Side-chain swaps in an antibody against a SUI1 domain-containing protein

The target was a bacterial SUI1 domain-containing protein: MANSSKNSKLVYSTRSGDERKQPDIPMGRRSSLPPQQQNLKVMRDKKGRGGKTVTSVSGFALTEADLTELSKTLKALCGAGGTVKQEEGQQIIEVQGDHRDKIAEKLKALGYKVKLAGG

The starting antibody's heavy chain (HC) and light chain (LC), each numbered sequentially, were: VH: EVQLVESGGGLVQPGGSLRLSCAASGFKLKDFDMNWVRQAPGKGLEWVGEILYRISRPTTHYAESVKGRFTISRDDSKNSLYLQMNSLKTEDTAVYYCARVAFAGSSVEDQSYYFDPWGQGTTVTVSS VL: DIVMTQTPLSLSVTPGQPASISCKSSQSLLYKDGKNYLNWVLQKPGQSPQRLIYEASKRHSGVPDRFSGSGSGTDFTLKISRVEAEDVGVYYCMQVWDGPTFGQGTKLEIK

Modelled complex:
Amino acid sequence: MANSSKNSKLVYSTRSGDERKQPDIPMGRRSSLPPQQQNLKVMRDKKGRGGKTVTSVSGFALTEADLTELSKTLKALCGAGGTVKQEEGQQIIEVQGDHRDKIAEKLKALGYKVKLAGG
Amino acid sequence: EVQLVESGGGLVQPGGSLRLSCAASGFKLKDFDMNWVRQAPGKGLEWVGEILYRISRPTTHYAESVKGRFTISRDDSKNSLYLQMNSLKTEDTAVYYCARVAFAGSSVEDQSYYFDPWGQGTTVTVSS
Amino acid sequence: DIVMTQTPLSLSVTPGQPASISCKSSQSLLYKDGKNYLNWVLQKPGQSPQRLIYEASKRHSGVPDRFSGSGSGTDFTLKISRVEAEDVGVYYCMQVWDGPTFGQGTKLEIK
Repeated sequence: MANSSKNSKLVYSTRSGDERKQPDIPMGRRSSLPPQQQNLKVMRDKKGRGGKTVTSVSGFALTEADLTELSKTLKALCGAGGTVKQEEGQQIIEVQGDHRDKIAEKLKALGYKVKLAGG
Repeated sequence: EVQLVESGGGLVQPGGSLRLSCAASGFKLKDFDMNWVRQAPGKGLEWVGEILYRISRPTTHYAESVKGRFTISRDDSKNSLYLQMNSLKTEDTAVYYCARVAFAGSSVEDQSYYFDPWGQGTTVTVSS
Repeated sequence: DIVMTQTPLSLSVTPGQPASISCKSSQSLLYKDGKNYLNWVLQKPGQSPQRLIYEASKRHSGVPDRFSGSGSGTDFTLKISRVEAEDVGVYYCMQVWDGPTFGQGTKLEIK
């Protein structure tokens, strides 16, 4: 029986959110990688005119749901707004303001490998 | 070095309950997908269930033969995985292994799924 | 469930001779990334299972190069080019496409 035909309907149906099967995707690709296997970059960046600083984090290998939950944690830690986005296939969390060192310490405590960058 | 050590096996009557433990060392158990696999005497390996790494809340899945009777949980403070087995049947007699999921690669798109390490096993015997 | 079927279920091999184990799955384990989501696991006598091969053909660290895996889709093979005494045990193929399932196992013995 062809795998693609059996699983195609499962993308959009759920018995519960966490039991949703993604069509034609192996189970291991439906998981977030362990933090110890993710090499994150935390950097300061300036946006547009006005030079306001944002802190960006890239290098994640997380499900969309886990990325969203981590972004909530980082925004709460910093008391700041932010967004989740993708650029060139990379998952990125941006937090408004200069929070590079605080975010790096939190991510290290969560088990991620973290490199600092600035600019 | 990473290690898994199972405990809590023993003799129990049909209909009884038992809780198995799997103590992890060398890594934070909560950060990995974890599995239970069992092996009946003289038989092959049979997957029992999994607890998946999730940032918000772990997700569990079970083999149909144990669904509704077995529950996988973990205790982060003790770095331990548990298998709560209720309504035990003679066919649940087996050596029970816990196993950690490892991924080859550094991204969701570039990963290969395998079990490493496996624990040493703990024996459960269900008989009257 | 994805059914994994191994043949033979038992092998008796003279030391130094080759061995071959077949594994067939009830559905394709090949994904569009070019990878086959099939592993091989070895259980030596009196021991817990241990990793051997991942992605159908890639040896884990520490696995001797006399072990090789091949195949794609639904048909897979594990070969040992020259069997040694330490190779005795039960070999399982294991799909990792969905909730893992195992073949019945192939017991390898020295003749």

Every structure, and every verdict on whether a swap strengthened or weakened binding, was computed rather than measured.

The first mutant carried HC I55->W. The isoleucine had rested against target L62, D66 and E69, with a backbone hydrogen bond to D66. Compared with the starting design, the swap was predicted to reduce affinity. No reliable binding geometry emerged, though tryptophan may have been too bulky for this mostly helical patch. The starting design remained the incumbent.

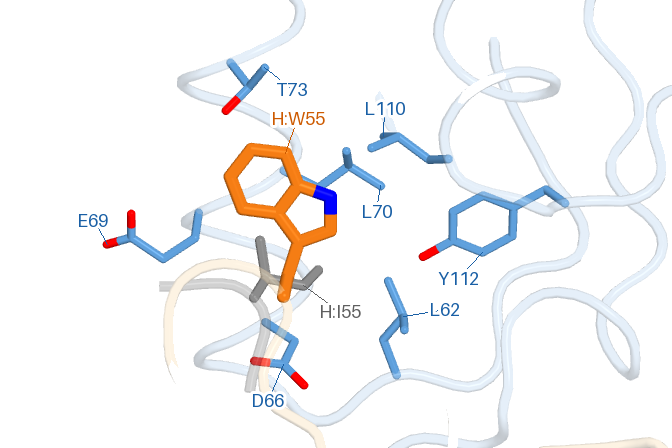
HC I55->W is shown with the old side chain gray, the new one orange, and target residues including L62, D66 and E69 blue. Here and below, any dashes link polar atoms that lie close in one sampled model; the text counts only contacts that most of the models share.

HC G105->Y replaced a glycine whose backbone hydrogen-bonded to target Q37. Predicted engagement of the target waned, and the glycine stayed. The mutant could not be placed with confidence, but the loop may have needed glycine's flexibility or small size.

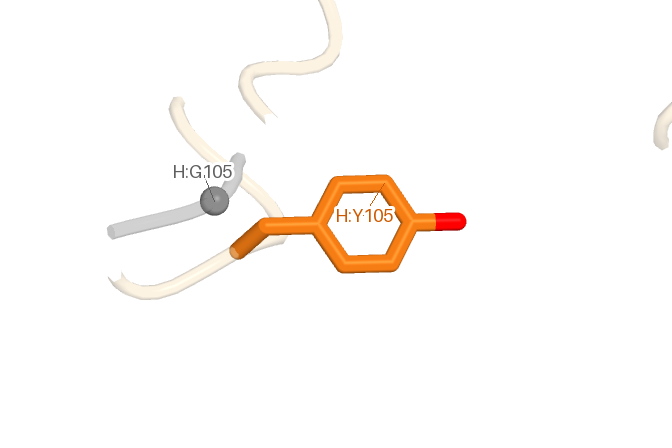
HC G105->Y is shown with no target residue near enough to draw.

HC R54->H changed an arginine that only grazed target R30 and D66. Modelled binding deteriorated sharply, so the incumbent stood. The new complex was uncertain, and the arginine's faint contacts did not explain so large a loss.

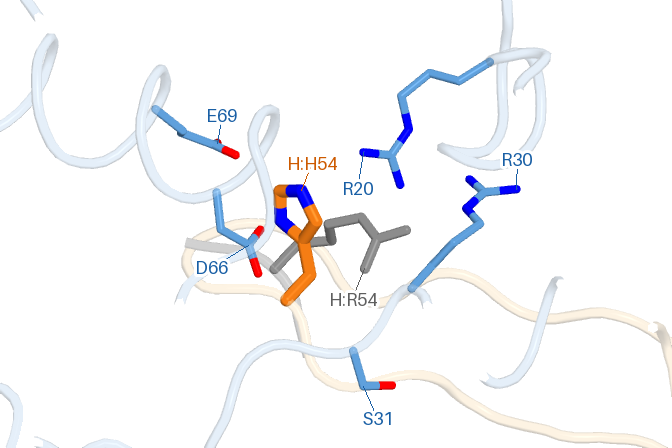
HC R54->H is shown with target residues including R30, S31 and D66.

The next mutant combined HC R54->Y, LC V96->L and LC W97->Q. The arginine had skimmed target R30 and D66, and the valine target M27 and G28. The tryptophan had lain against target P26 and shared a backbone hydrogen bond with M27. The combination seemed to hurt predicted binding and was dropped. With simultaneous swaps and no dependable structure, the blame could not be assigned.

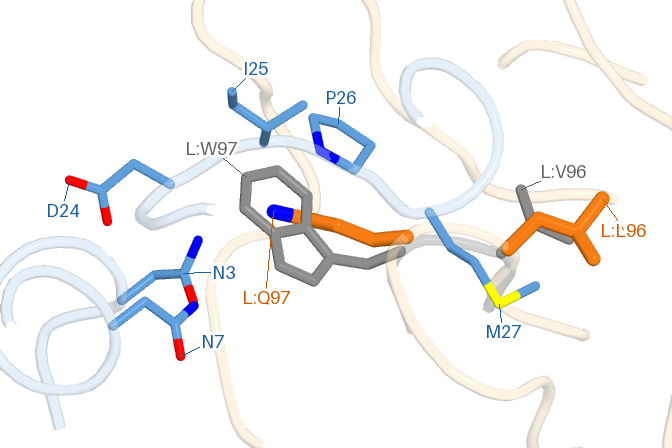
LC W97->Q and V96->L are overlaid on the incumbent's pose, with target residues including P26 and M27.

LC W97->S changed only that tryptophan, the neighbor of target P26 and M27. Compared with the incumbent, it was predicted to enhance affinity, and this mutant took over. Serine merely brushed P26, and the antibody shifted. HC Q111 reached target R30 and LC Y31 reached target P23, while HC Y113 left target M27 and LC Y31 and Y37 lost packing against target P26. Removing the large ring probably let the antibody settle differently along this stretch of the target.

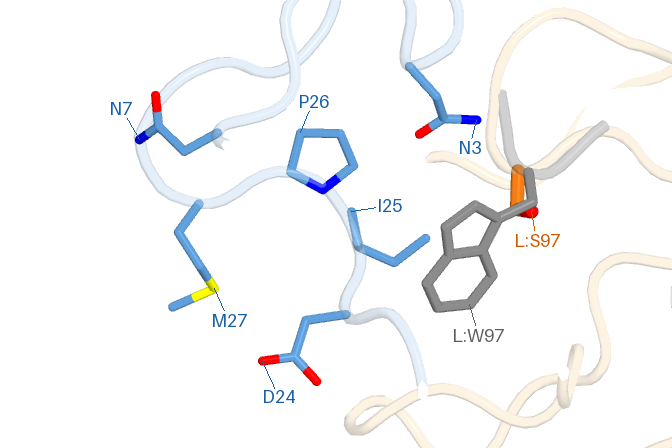
LC W97->S is shown with target residues including I25, P26 and M27.

HC D31->E, HC S56->I and LC K32->N came together. The aspartate had touched target P35 and hydrogen-bonded to Q36, the serine had met target E69, and the lysine had formed a salt bridge with target D24. Computed engagement fell steeply, and none was kept. The new contacts could not be established. Losing the charge pair with D24 was a plausible cost, though either HC swap could also have contributed.

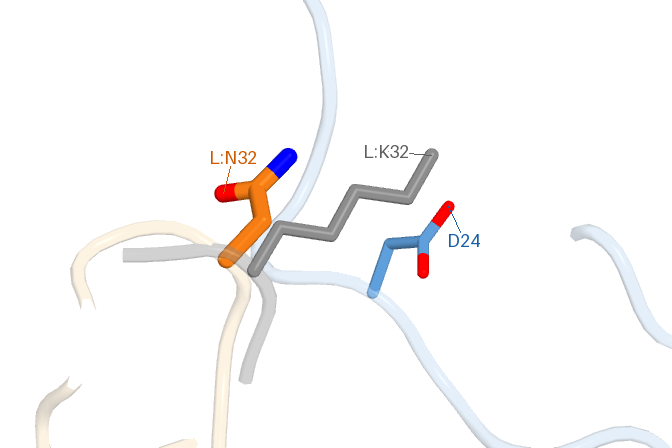
LC K32->N is overlaid on the incumbent's pose beside target D24.

HC R54->W replaced the arginine, which now lightly touched target R29, R30, S31, S32 and D66. Predicted binding deteriorated greatly, and the swap was discarded. No trustworthy arrangement was found, but a rigid, neutral ring may have been a poor substitute for a flexible, charged hydrogen-bond donor.

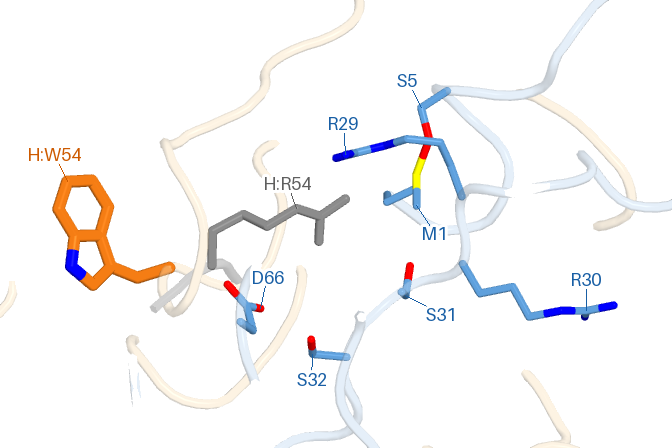
HC R54->W is overlaid on the incumbent's pose, with target residues including R29 to S32 and D66.

HC R54->H was then tried in the LC S97 background, where the arginine had those same light contacts. The change seemed to hurt predicted affinity badly, leaving the incumbent in place. Its geometry was also unresolved. Since both a small and a large ring had fared poorly, arginine's reach or charge probably mattered more than ring size.

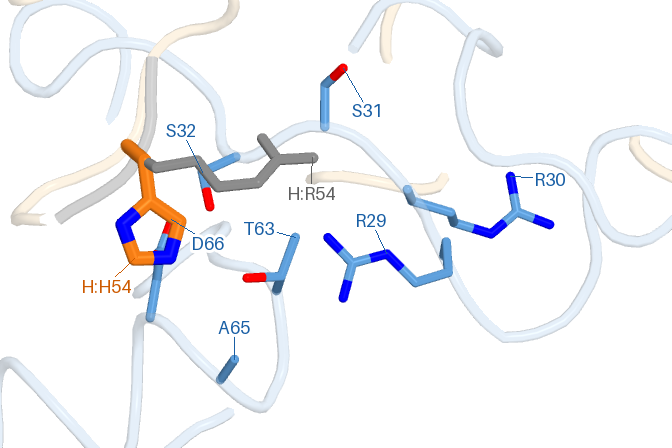
HC R54->H is overlaid on the incumbent's pose, with target residues including R29 to S32, T63 and D66.

HC D31->F replaced the aspartate that touched target P35 and hydrogen-bonded to Q36. It was predicted to enhance affinity and joined LC S97 in the new incumbent. Phenylalanine lay against target P34 and P35. As the antibody moved, HC R54 gained a hydrogen bond to target S31, while HC F32 lost target Q36 and HC F103 lost target S31 and Q37. Aromatic rings stack well on prolines, which may have outweighed those losses.

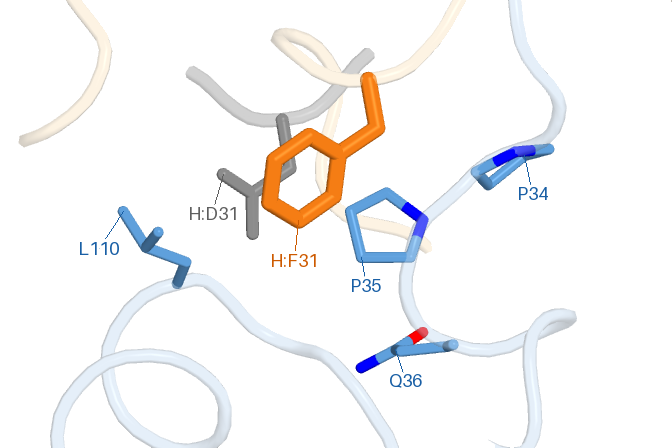
HC D31->F is shown with target P34, P35, Q36 and L110.

The next mutant carried HC E50->D, S56->N and V108->N. The glutamate had formed a salt bridge with target R29, the serine had touched target E69, and the valine had nestled against target R30, L62 and T63. Modelled engagement waned markedly, and the incumbent held. HC D50 made no lasting contact, HC N56 only grazed E69, and HC N108 met target A61 and L62, hydrogen-bonding to the latter's backbone. The complex shifted, with losses that included HC F31 on target P34 and the HC R54 bond to target S31. The shorter acid may have failed to reach R29, but its effect was not isolated.

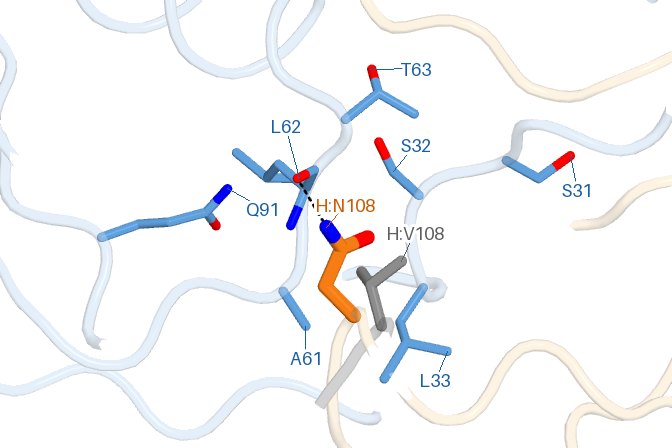
HC V108->N is shown with target residues including A61, L62 and T63.

HC K28->T, LC S28->T and LC Y31->F were made together. The lysine had brushed target Q36, the serine had brushed target Q22 and P23, and the tyrosine lay against target D24 and P26 in this incumbent. Predicted binding improved, and all three were carried forward. HC T28 still scarcely met Q36, whereas LC T28 settled on P23 and LC F31 covered P23, D24 and P26. Nearby, LC L30 and K32 reached target Q22, and K32 formed a backbone hydrogen bond with target P23. A closer fit along this target loop was the likely benefit, though no single swap could be credited.

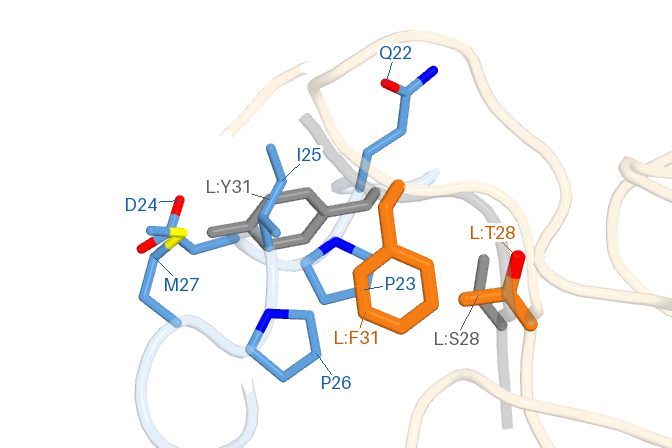
LC Y31->F and S28->T are shown with target Q22 through M27.

HC I55->W was tried on this incumbent, where isoleucine still contacted target L62, D66 and E69. The swap seemed to hurt computed binding severely and was rejected. Tryptophan kept D66 and E69 and reached target L70 and L110, but gave up L62, while HC S56 lost E69. The ring probably disturbed a fit that suited isoleucine, despite touching more of the target.

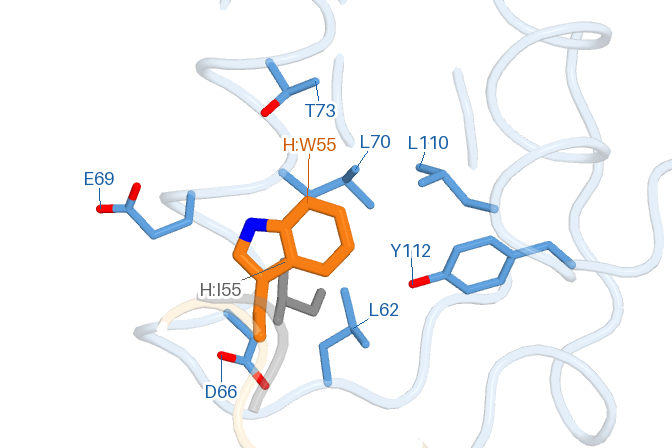
HC I55->W is shown with target residues including L62, D66, E69, L70 and L110.

Another mutant combined HC F31->V, HC D33->Q and LC F31->M. The HC phenylalanine had covered target P34, P35 and Q36, the aspartate had hydrogen-bonded to target S31, and the LC phenylalanine had covered target P23, D24 and P26. The set was predicted to reduce affinity greatly and was not kept. Valine retained only P35, glutamine hardly met S31, and methionine touched target P23 and I25. HC R54 also lost its bond to S31. Poorer proline packing and lost hydrogen bonds could both have contributed.

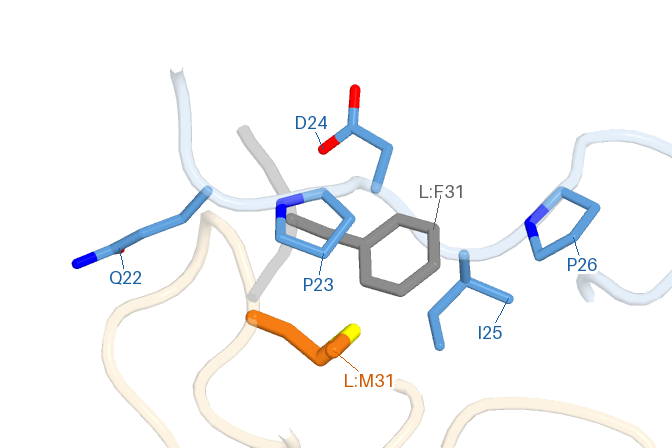
LC F31->M is shown with target Q22 through P26.

HC S56->Y enlarged the serine that sat against target E69. Predicted engagement dropped sharply, so serine stayed. Tyrosine reached target E69, L70 and L110, but HC D33 and Y53 lost their hydrogen bonds to target S31, and LC K35 came near the likewise positive target R30. Accommodating the ring may have pulled the rest of the interface out of register.

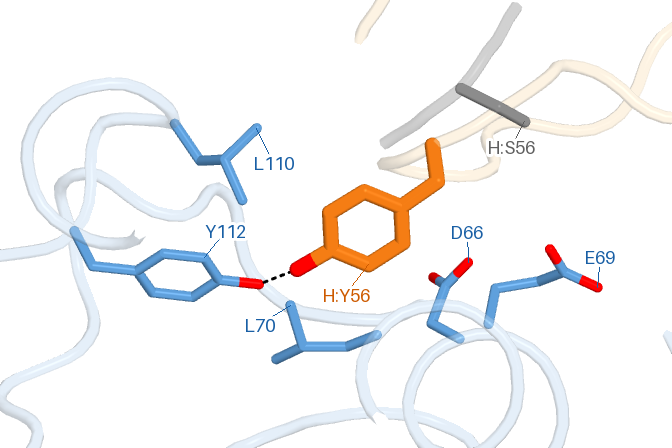
HC S56->Y is shown with target residues including E69, L70 and L110.

The best design overall, predicted to bind far better than the start, carried HC K28->T and D31->F with LC S28->T, Y31->F and W97->S: VH: EVQLVESGGGLVQPGGSLRLSCAASGFTLKFFDMNWVRQAPGKGLEWVGEILYRISRPTTHYAESVKGRFTISRDDSKNSLYLQMNSLKTEDTAVYYCARVAFAGSSVEDQSYYFDPWGQGTTVTVSS VL: DIVMTQTPLSLSVTPGQPASISCKSSQTLLFKDGKNYLNWVLQKPGQSPQRLIYEASKRHSGVPDRFSGSGSGTDFTLKISRVEAEDVGVYYCMQVSDGPTFGQGTKLEIK

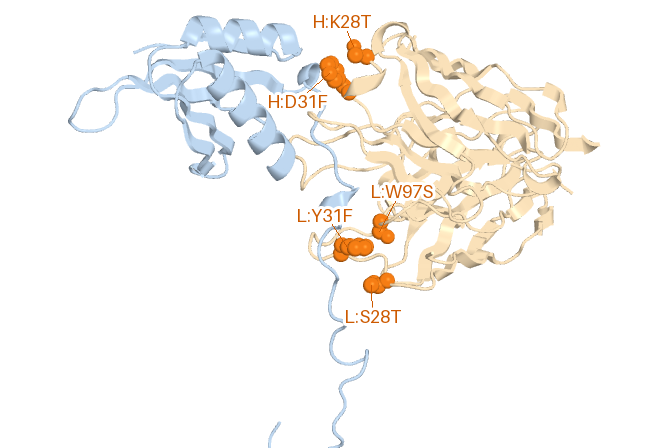
The whole final complex is shown with the target pale blue, the antibody pale orange, and side chains that differ from the start as orange spheres.

The predictions favored aromatic rings against the target's prolines: HC F31, F32, Y53 and F103 around P34 and P35, and LC F31 against P23 and P26. They also favored polar partners for target R29 to S31. In the confidently modelled final interface, HC E50 and LC D98 formed salt bridges with R29, LC Y37 hydrogen-bonded to R30, and HC D33 to S31. HC R54 bonded to target S31 and the backbone of G28 and R30. Elsewhere, LC K32 paired with target D24, and the branched, nonpolar HC I55 and V108 rested against target L62. Several of these residues were never varied alone, so their roles were inferred mainly from the structure.

Small serine was preferred over tryptophan at LC 97 and over tyrosine at HC 56. The predictions argued against rings in place of HC R54, I55 or G105, and against added bulk that reached the target's helices at the expense of existing contacts.